The target is an SRPBCC family protein from Hymenobacter, possibly a single domain of it.

Target sequence: MVYTNLVTALASFLRVVPIPLQQIFQAGRGIPAITGTSVVTPWNAVGQSRRVFFASGDSAREEITHYQEGRYFAYRVSEFTLGAKYVAKYAVGEWWRSEQAGQTTVRWRYTFVPKNVLVRPFLALFIRYRWLPYMRAAMARVQQAAAQQLPPANAPTR

Starting minibinder sequence: MEYVYVIDLWMFFDADGEVFSPELTYTRRRNASRETEEELDRRVEREAEEAFRRALERRRRRR

Here is the predicted structure of the unmutated complex.
């Protein structure tokens, strides 16, 4: 659910490198691998939504809420069937992209909204022991895939 | 007002393929190092807003 947002967002936002979902979102920390989505076309306009499917049979809904091509987009993740449904009301992902002097900056923010006050400690534990390690691993795979497909500037410099 | 958890990752891809990626992860928890986490939350939110405004401003000033 949340993990498909990460890969789709990076792939769509970078535009330079198509990154296979299976390479990025492998199972880990009790979170199942992503197996596909309800659509395979680009997901890139306000109001577009899709479902993301996991190897466990679980799914989640993702809807784009803001989209500025090449610069910013935001999406809402809801209708989880995974255990996150008991602790999170929804999540919001946001991406910023800017370029200057041949450098690209990408910022990714992910916000979890607790279902209620009683589940806050459980959401914190989920983030600490499941989401953060999984997110870091997925980001490392994205970075590695992007670096392998974007050749390093040669002896760069002049 | 709402109690939310925010994770913020920054990735910089420079011209020679080097990646500078300060992973700024924070959570807003009522009972943990409240002052420290709240201070980070505010800073990250300001930085995100400033980055967003600069991106919009750059788009308008492209001319």
């Amino acid at each position: 659910m949340v993990y498909t947002n990460l890969v789709t967002a990076l792939a769509s936002f970078l535009r330079v490198v198509p990154i296979p979902l299976q390479q990025i979102f492998q199972a880990g920390r009790g979170i199942p691998a992503i197996t596909g989505t309800s659509v395979v076309t680009p997901w890139n306009a306000v109001g577009q939504s899709r479902r993301v499917f996991f190897a466990s049979g679980d799914s989640a809904r993702e809807e784009i809420t803001h989209y500025q091509e090449g610069r910013y987009f935001a999406y809402r993740v809801s209708e989880f069937t995974l255990g996150a449904k008991y602790v999170a009301k929804y999540a919001v992902g946001e991406w910023w992209r800017s370029e200057q002097a041949g450098q690209t900056t990408v910022r990714w923010r992910y916000t979890f909204v607790p279902k209620n006050v009683l589940v806050r400690p459980f959401l914190a534990l989920f983030i600490r022991y499941r989401w953060l390690p999984y997110m870091r691993a997925a980001m490392a795979r994205v970075q590695q895939a992007a670096a392998q497909q974007l050749p390093p500037a040669n002896a760069p410099t002049r | 007002m709402e109690y939310v958890y925010v994770i913020d990752l920054w990735m910089f891809f420079d011209a020679d393929g080097e990646v500078f990626s300060p992973e700024l992860t924070y959570t807003r928890r009522r009972n943990a190092s409240r002052e420290t986490e709240e201070e980070l939350d505010r800073r990250v939110e300001r930085e995100a807003e400033e980055a967003f405004r600069r991106a919009l401003e750059r788009r308008r000033r492209r001319r």

Every structure here was computed, and every statement about binding is inferred from those models rather than measured.

## Round 1: positions 13 and 62

The binder was changed from F to Y at position 13 and R to L at position 62. F13, in the first strand, touched target L14 and T104 and shared a backbone hydrogen bond with the latter, while loop residue R62 had no lasting contact. Predicted binding was essentially unchanged, and the starting design remained the parent sequence. The variant could not be placed reliably, leaving the role of the added hydroxyl unknown.

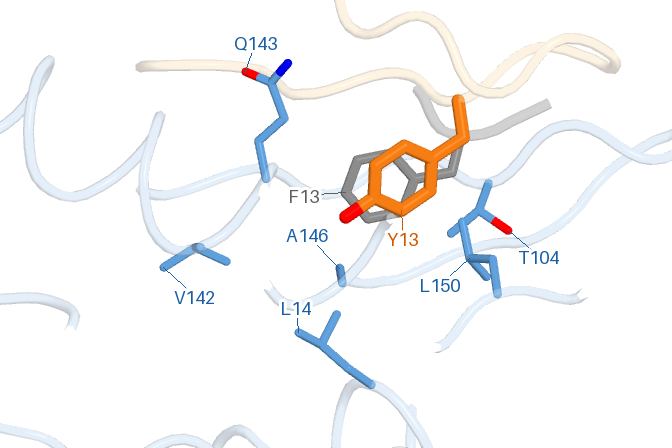
F to Y at position 13 near target L14 and T104, with the old side chain gray, the new one orange and target residues blue, as in all close-ups. Here and below, any dashes link polar atoms that lie close in one sampled model; the text follows the consensus of the predictions, so the two can differ.

## Round 2: positions 8 and 30

Next came D to E at position 8 and R to M at position 30. Binder D8 formed salt bridges with target R107 and R109; R30, in the second strand, made no regular contact. Predicted affinity held about level, and neither substitution was kept. E8 preserved both salt bridges, suggesting that either acid can serve these flexible arginines.

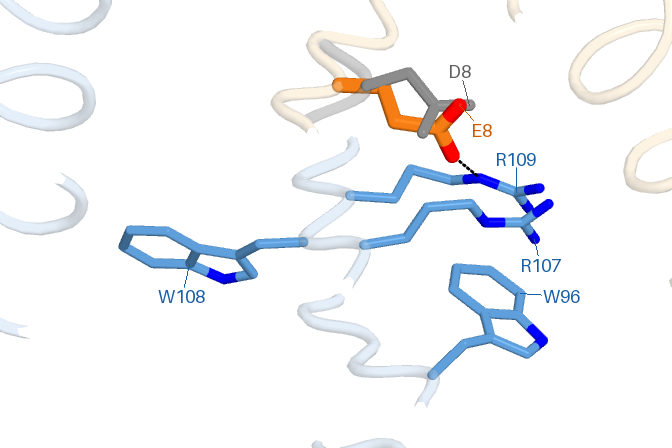
D to E at position 8, with target R107 and R109.

## Round 3: positions 12 and 15

This round combined F to L at position 12 with A to L at position 15. Binder F12 rested against target T105, and loop residue A15 grazed target G102 and Q103. Predicted affinity decreased, so the parent sequence stood. With no dependable pose, the loss of a flat ring could not be distinguished from crowding in the loop.

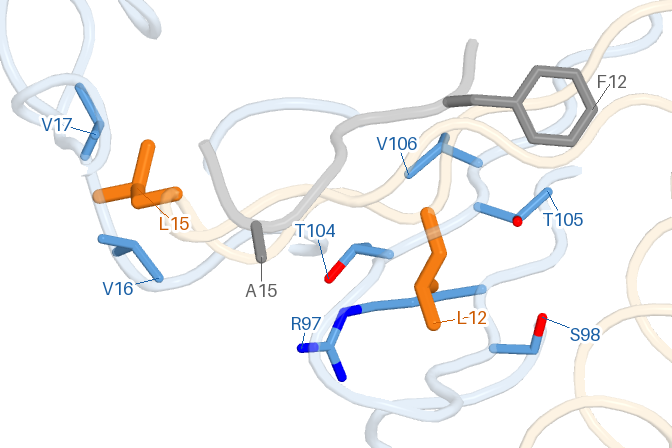
F to L at position 12 and A to L at position 15, overlaid on the earlier pose near target T104, T105 and V106.

## Round 4: positions 8 and 26

The substitutions were D to Y at position 8 and Y to W at position 26. Binder D8 paired with the two target arginines, whereas Y26, in the second strand, had no steady partner. The pair was predicted to destabilize the complex and was dropped. The pose was uncertain, but tyrosine cannot form salt bridges, a plausible cost alongside any effect of the larger tryptophan.

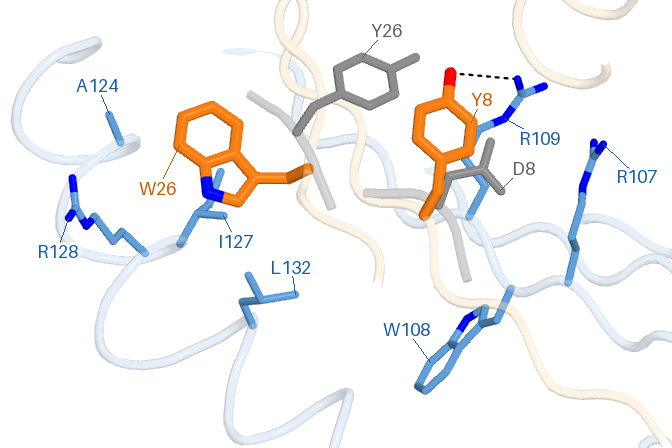
D to Y at position 8 and Y to W at position 26, with target R107, R109, I127 and L132.

## Round 5: position 4

A single substitution, V to L at position 4, altered a first-strand residue lying against target T111 and V113. Predicted binding was reduced, and valine stayed. No trustworthy pose emerged. Valine branches close to the backbone and favors strands, so it may suit this site better than the longer leucine.

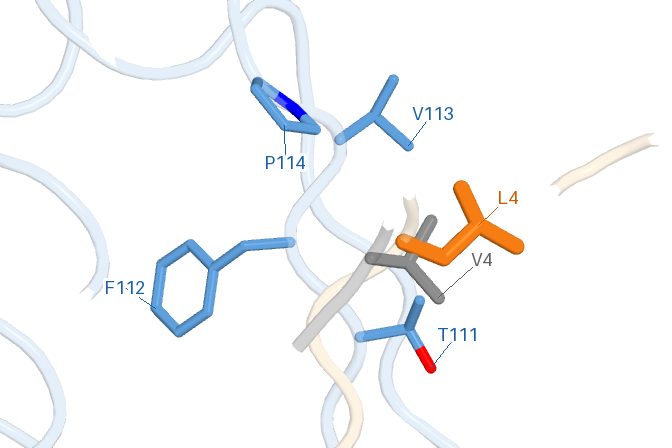
V to L at position 4, with target T111 and V113.

## Round 6: positions 12 and 14

Here F to W at position 12 accompanied D to E at position 14. Binder F12 touched target T105, and loop residue D14 brushed target G102 and Q103. Predicted affinity fell, and the variant, whose placement was unclear, was discarded. Both smaller and larger replacements for F12 had now fared poorly, hinting at a size preference, though neither was tested alone.

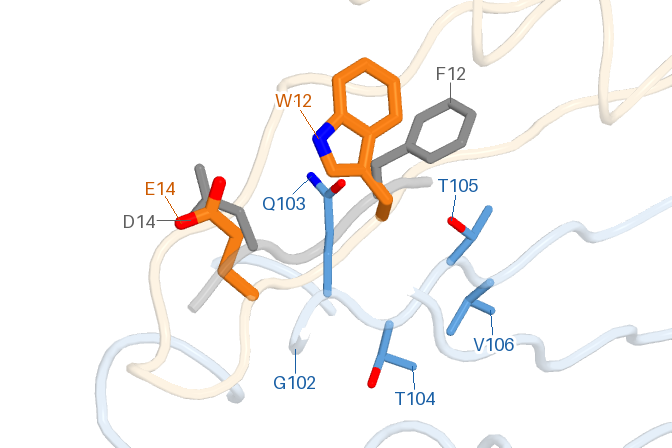
F to W at position 12 and D to E at position 14, with target G102, Q103 and T105.

## Round 7: positions 2, 23 and 59

Three substitutions came together: E to F at position 2, E to W at position 23 and R to D at position 59. Binder E2 just reached target V113, while E23 in the second strand and R59 in the helix had no consistent contacts. Predicted binding was reduced, and none was retained. The model gave no reliable pose, and the original contacts do not explain the loss.

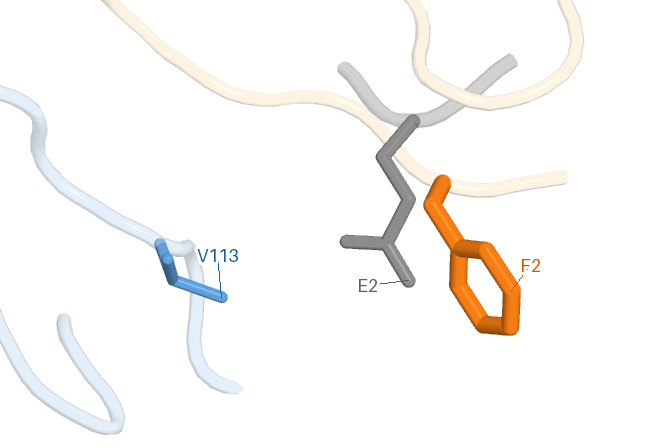
E to F at position 2, with target V113.

## Round 8: positions 21, 23 and 30

The second strand received S to N at position 21, E to R at position 23 and R to S at position 30. Of these binder residues, only S21 met the target, lightly, at Q143. Predicted affinity decreased, leaving the parent sequence in place. The binding geometry was unresolved, and so was the cause.

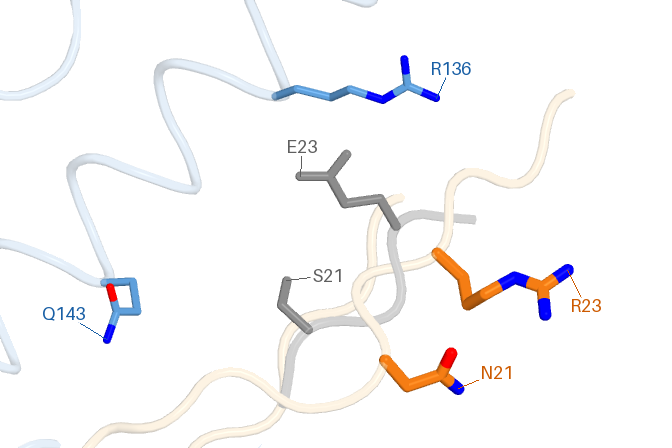
S to N at position 21 and E to R at position 23, with target R136 and Q143.

## Round 9: positions 13, 17 and 59

This variant carried F to N at position 13, G to F at position 17 and R to D at position 59. Binder F13 contacted target L14 and T104; loop residue G17 and helix residue R59 had no stable partners. The combination was predicted to destabilize the complex and was set aside. Its pose was doubtful, but losing either a hydrophobic ring or a flexible loop glycine could have contributed.

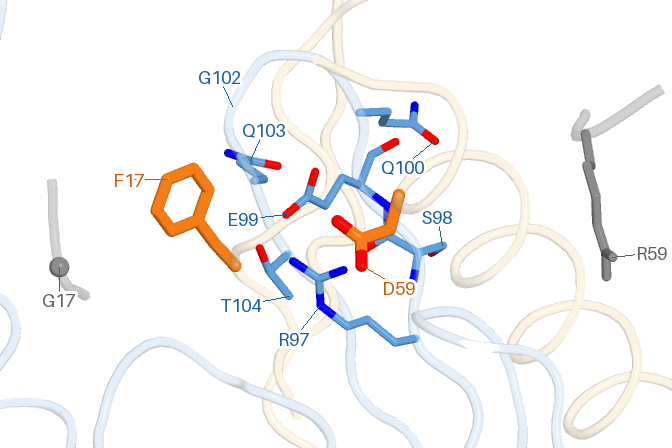
G to F at position 17 and R to D at position 59, overlaid on the earlier pose near target Q100, G102 and Q103.

## Round 10: positions 18 and 62

Two binder loop residues, neither in steady contact with the target, were changed: E to R at position 18 and R to Y at position 62. Predicted affinity rose sharply, and this became the parent sequence. R18 now lay against target L150, while Y62 still had no regular partner. Binder F13 also gained contact with target V106, and binder F52 with target Q100. Arginine's long hydrocarbon stem may cover the leucine well, although the two substitutions were not separated.

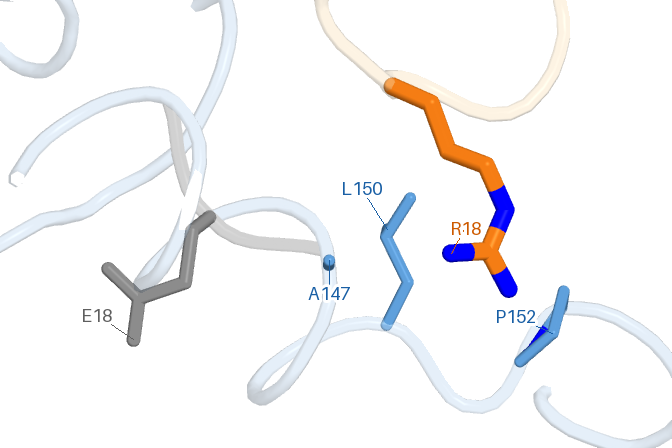
E to R at position 18 near target A147, L150 and P152, with the old binder overlaid on the new pose.

## Round 11: positions 11 and 26

The next pair was M to L at position 11 and Y to F at position 26. In the new parent sequence, M11 touched target W95, V106 and V142, and Y26 leaned on target I127 and L132. Predicted binding was improved, and both were carried forward. L11 kept a backbone hydrogen bond to target V106 and the contact with V142, while F26 kept both partners. New contacts did not explain the gain; leucine's lower flexibility, or removing a hydroxyl beside nonpolar residues, may have helped.

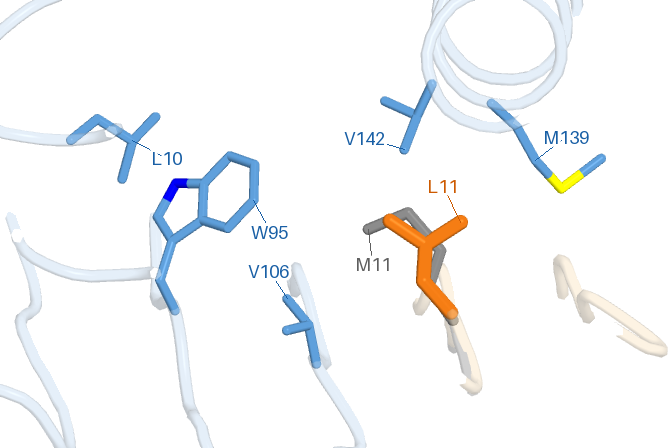
M to L at position 11, with target W95, V106 and V142.

## Round 12: positions 18 and 44

Threonine entered twice, as R to T at position 18 and V to T at position 44. Binder R18 covered target L150, and V44, in the helix, touched target W96. Predicted affinity fell steeply, and the parent sequence was retained. T18 had no lasting contact, and T44 traded target W96 for a hydrogen bond to R107. Binder I7, L9 and Y10's predecessor W10 each lost a contact too, though L11 gained one. The new hydrogen bond apparently could not offset the lost packing, and the result fits a useful role for R18 without isolating it.

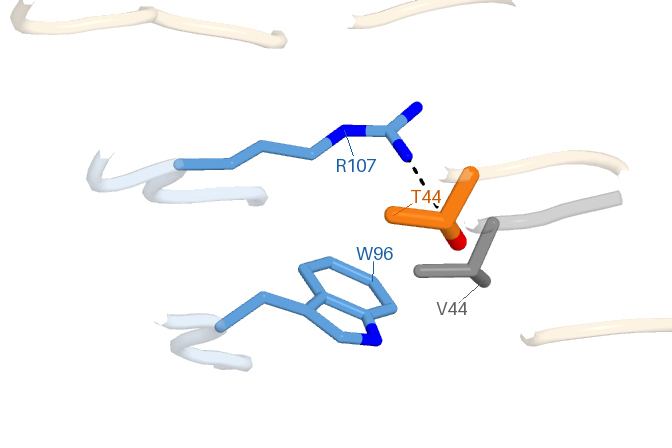
V to T at position 44, with target W96 and R107.

## Round 13: position 48

A to M at position 48 lengthened a helix residue that only skimmed target S98 and Q100. Predicted affinity increased, and the variant became the parent sequence. M48 reached target W96, R97, T105 and R107, although a few contacts shifted elsewhere. The gain belongs to this lone substitution, probably because flexible methionine filled space between the binder's helix and the target's sheet.

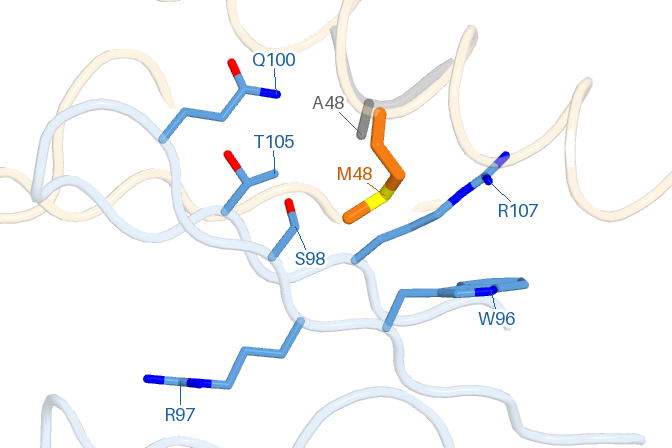
A to M at position 48, with target W96, R97, T105 and R107.

## Round 14: positions 10, 19 and 22

This round joined W to Y at position 10, V to P at position 19 and P to M at position 22. Binder W10 lay against target T105 and R107, loop residue V19 against target Q143, and second-strand P22 against target M139. The trio was predicted to stabilize the complex and was adopted. Y10 hydrogen-bonded to target R107, P19 touched target Q143, A146 and A147, and M22 spanned target R136, M139, A140 and Q143. Wider coverage of this target helix is a likely contributor, though the credit cannot be divided.

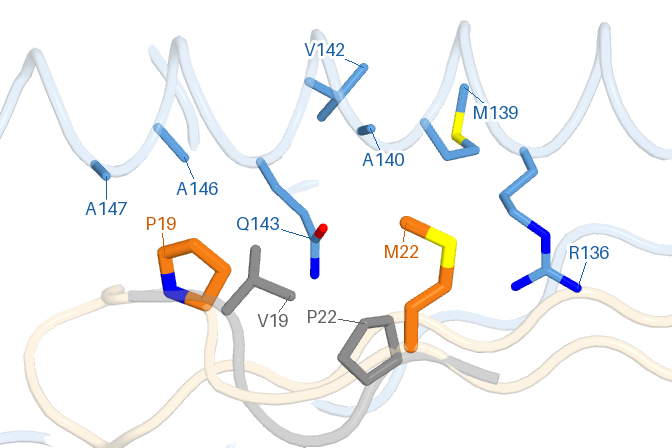
V to P at position 19 and P to M at position 22, with target R136, M139, A140, Q143, A146 and A147.

## Round 15: positions 15 and 24

A to E at position 15 was paired with L to I at position 24. Binder A15 was marginally in touch with target G102 and Q103, and L24, in the second strand, met target L132 and R136. Predicted binding was about the same, so neither was kept. I24 preserved both contacts, and E15 added a hydrogen bond to target Q103. Such a bond may gain little if it merely replaces bonds to water.

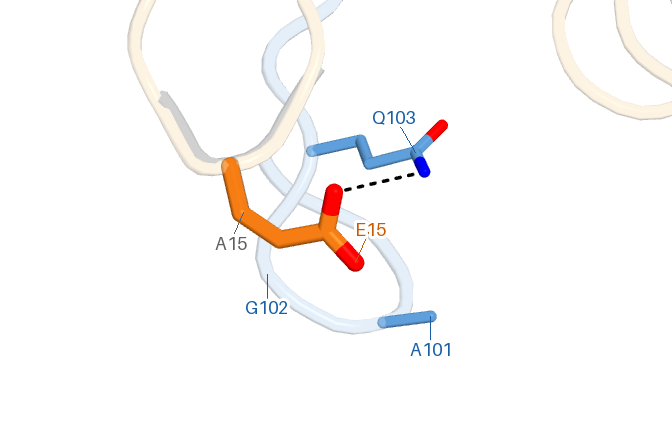
A to E at position 15, with target G102 and Q103.

## Round 16: positions 24, 37 and 44

L to I at position 24 returned, with E to R at position 37 and V to A at position 44. Binder L24 touched target L132 and R136, V44 touched target W96, and helix residue E37 had no steady contact. Predicted affinity showed no clear change, and the parent sequence stood. R37 reached target H66 and Y72 and A44 still met W96, but binder I24 lost target R136 and binder D8 lost its salt bridge to target R107. These gains and losses may have canceled.

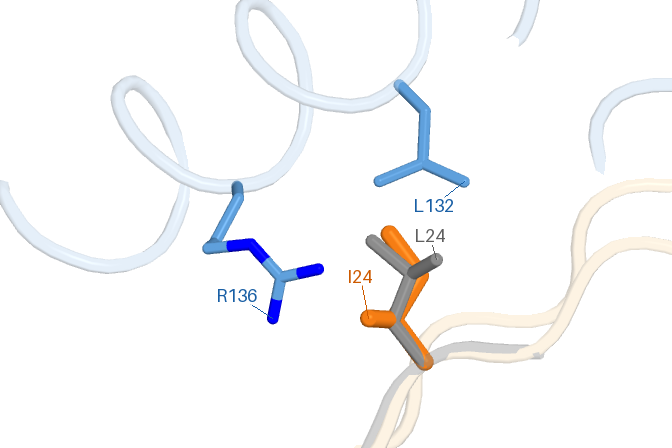
L to I at position 24, with target L132 and R136.

## What the predictions favor

The best design came from round 14 and included the substitutions of rounds 10, 11 and 13. Its interface was modelled with confidence, and its predicted affinity was far above that of the starting design.

Final sequence: MEYVYVIDLYLFFDADGRPFSMELTFTRRRNASRETEEELDRRVEREMEEAFRRALERRRRYR

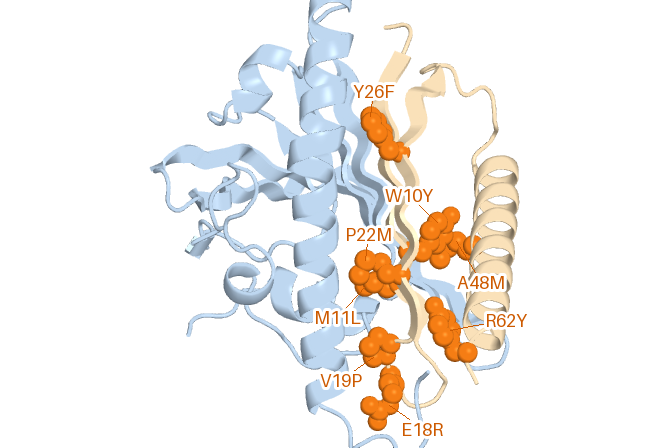
The final complex, with the target pale blue, the binder pale orange and side chains that differ from the start as orange spheres.

The predictions favor a binder strand that extends the target's sheet, with positions 5, 7, 9, 11 and 13 forming backbone hydrogen bonds to target F112, Y110, W108, V106 and T104. Aromatic or aliphatic side chains at binder positions 5, 7, 9 and 11 also meet the target's helices. On the strand's other face, the models favor valine at 4, an acid at 8 for target R107 and R109, and aromatic rings at 10 and 12.

Around this strand, the favored binder has a long arginine at 18 against target L150, proline at 19, and hydrophobic residues at 22, 24 and 26 along the target's helices. Its own helix supplies a nonpolar residue at 44 and methionine at 48 beside target W96.

The predictions argue against leucine at 4. Less firmly, since these substitutions came in groups, they discourage removing the charge at 8, resizing F12, putting asparagine at 13, shortening R18 or making position 44 polar.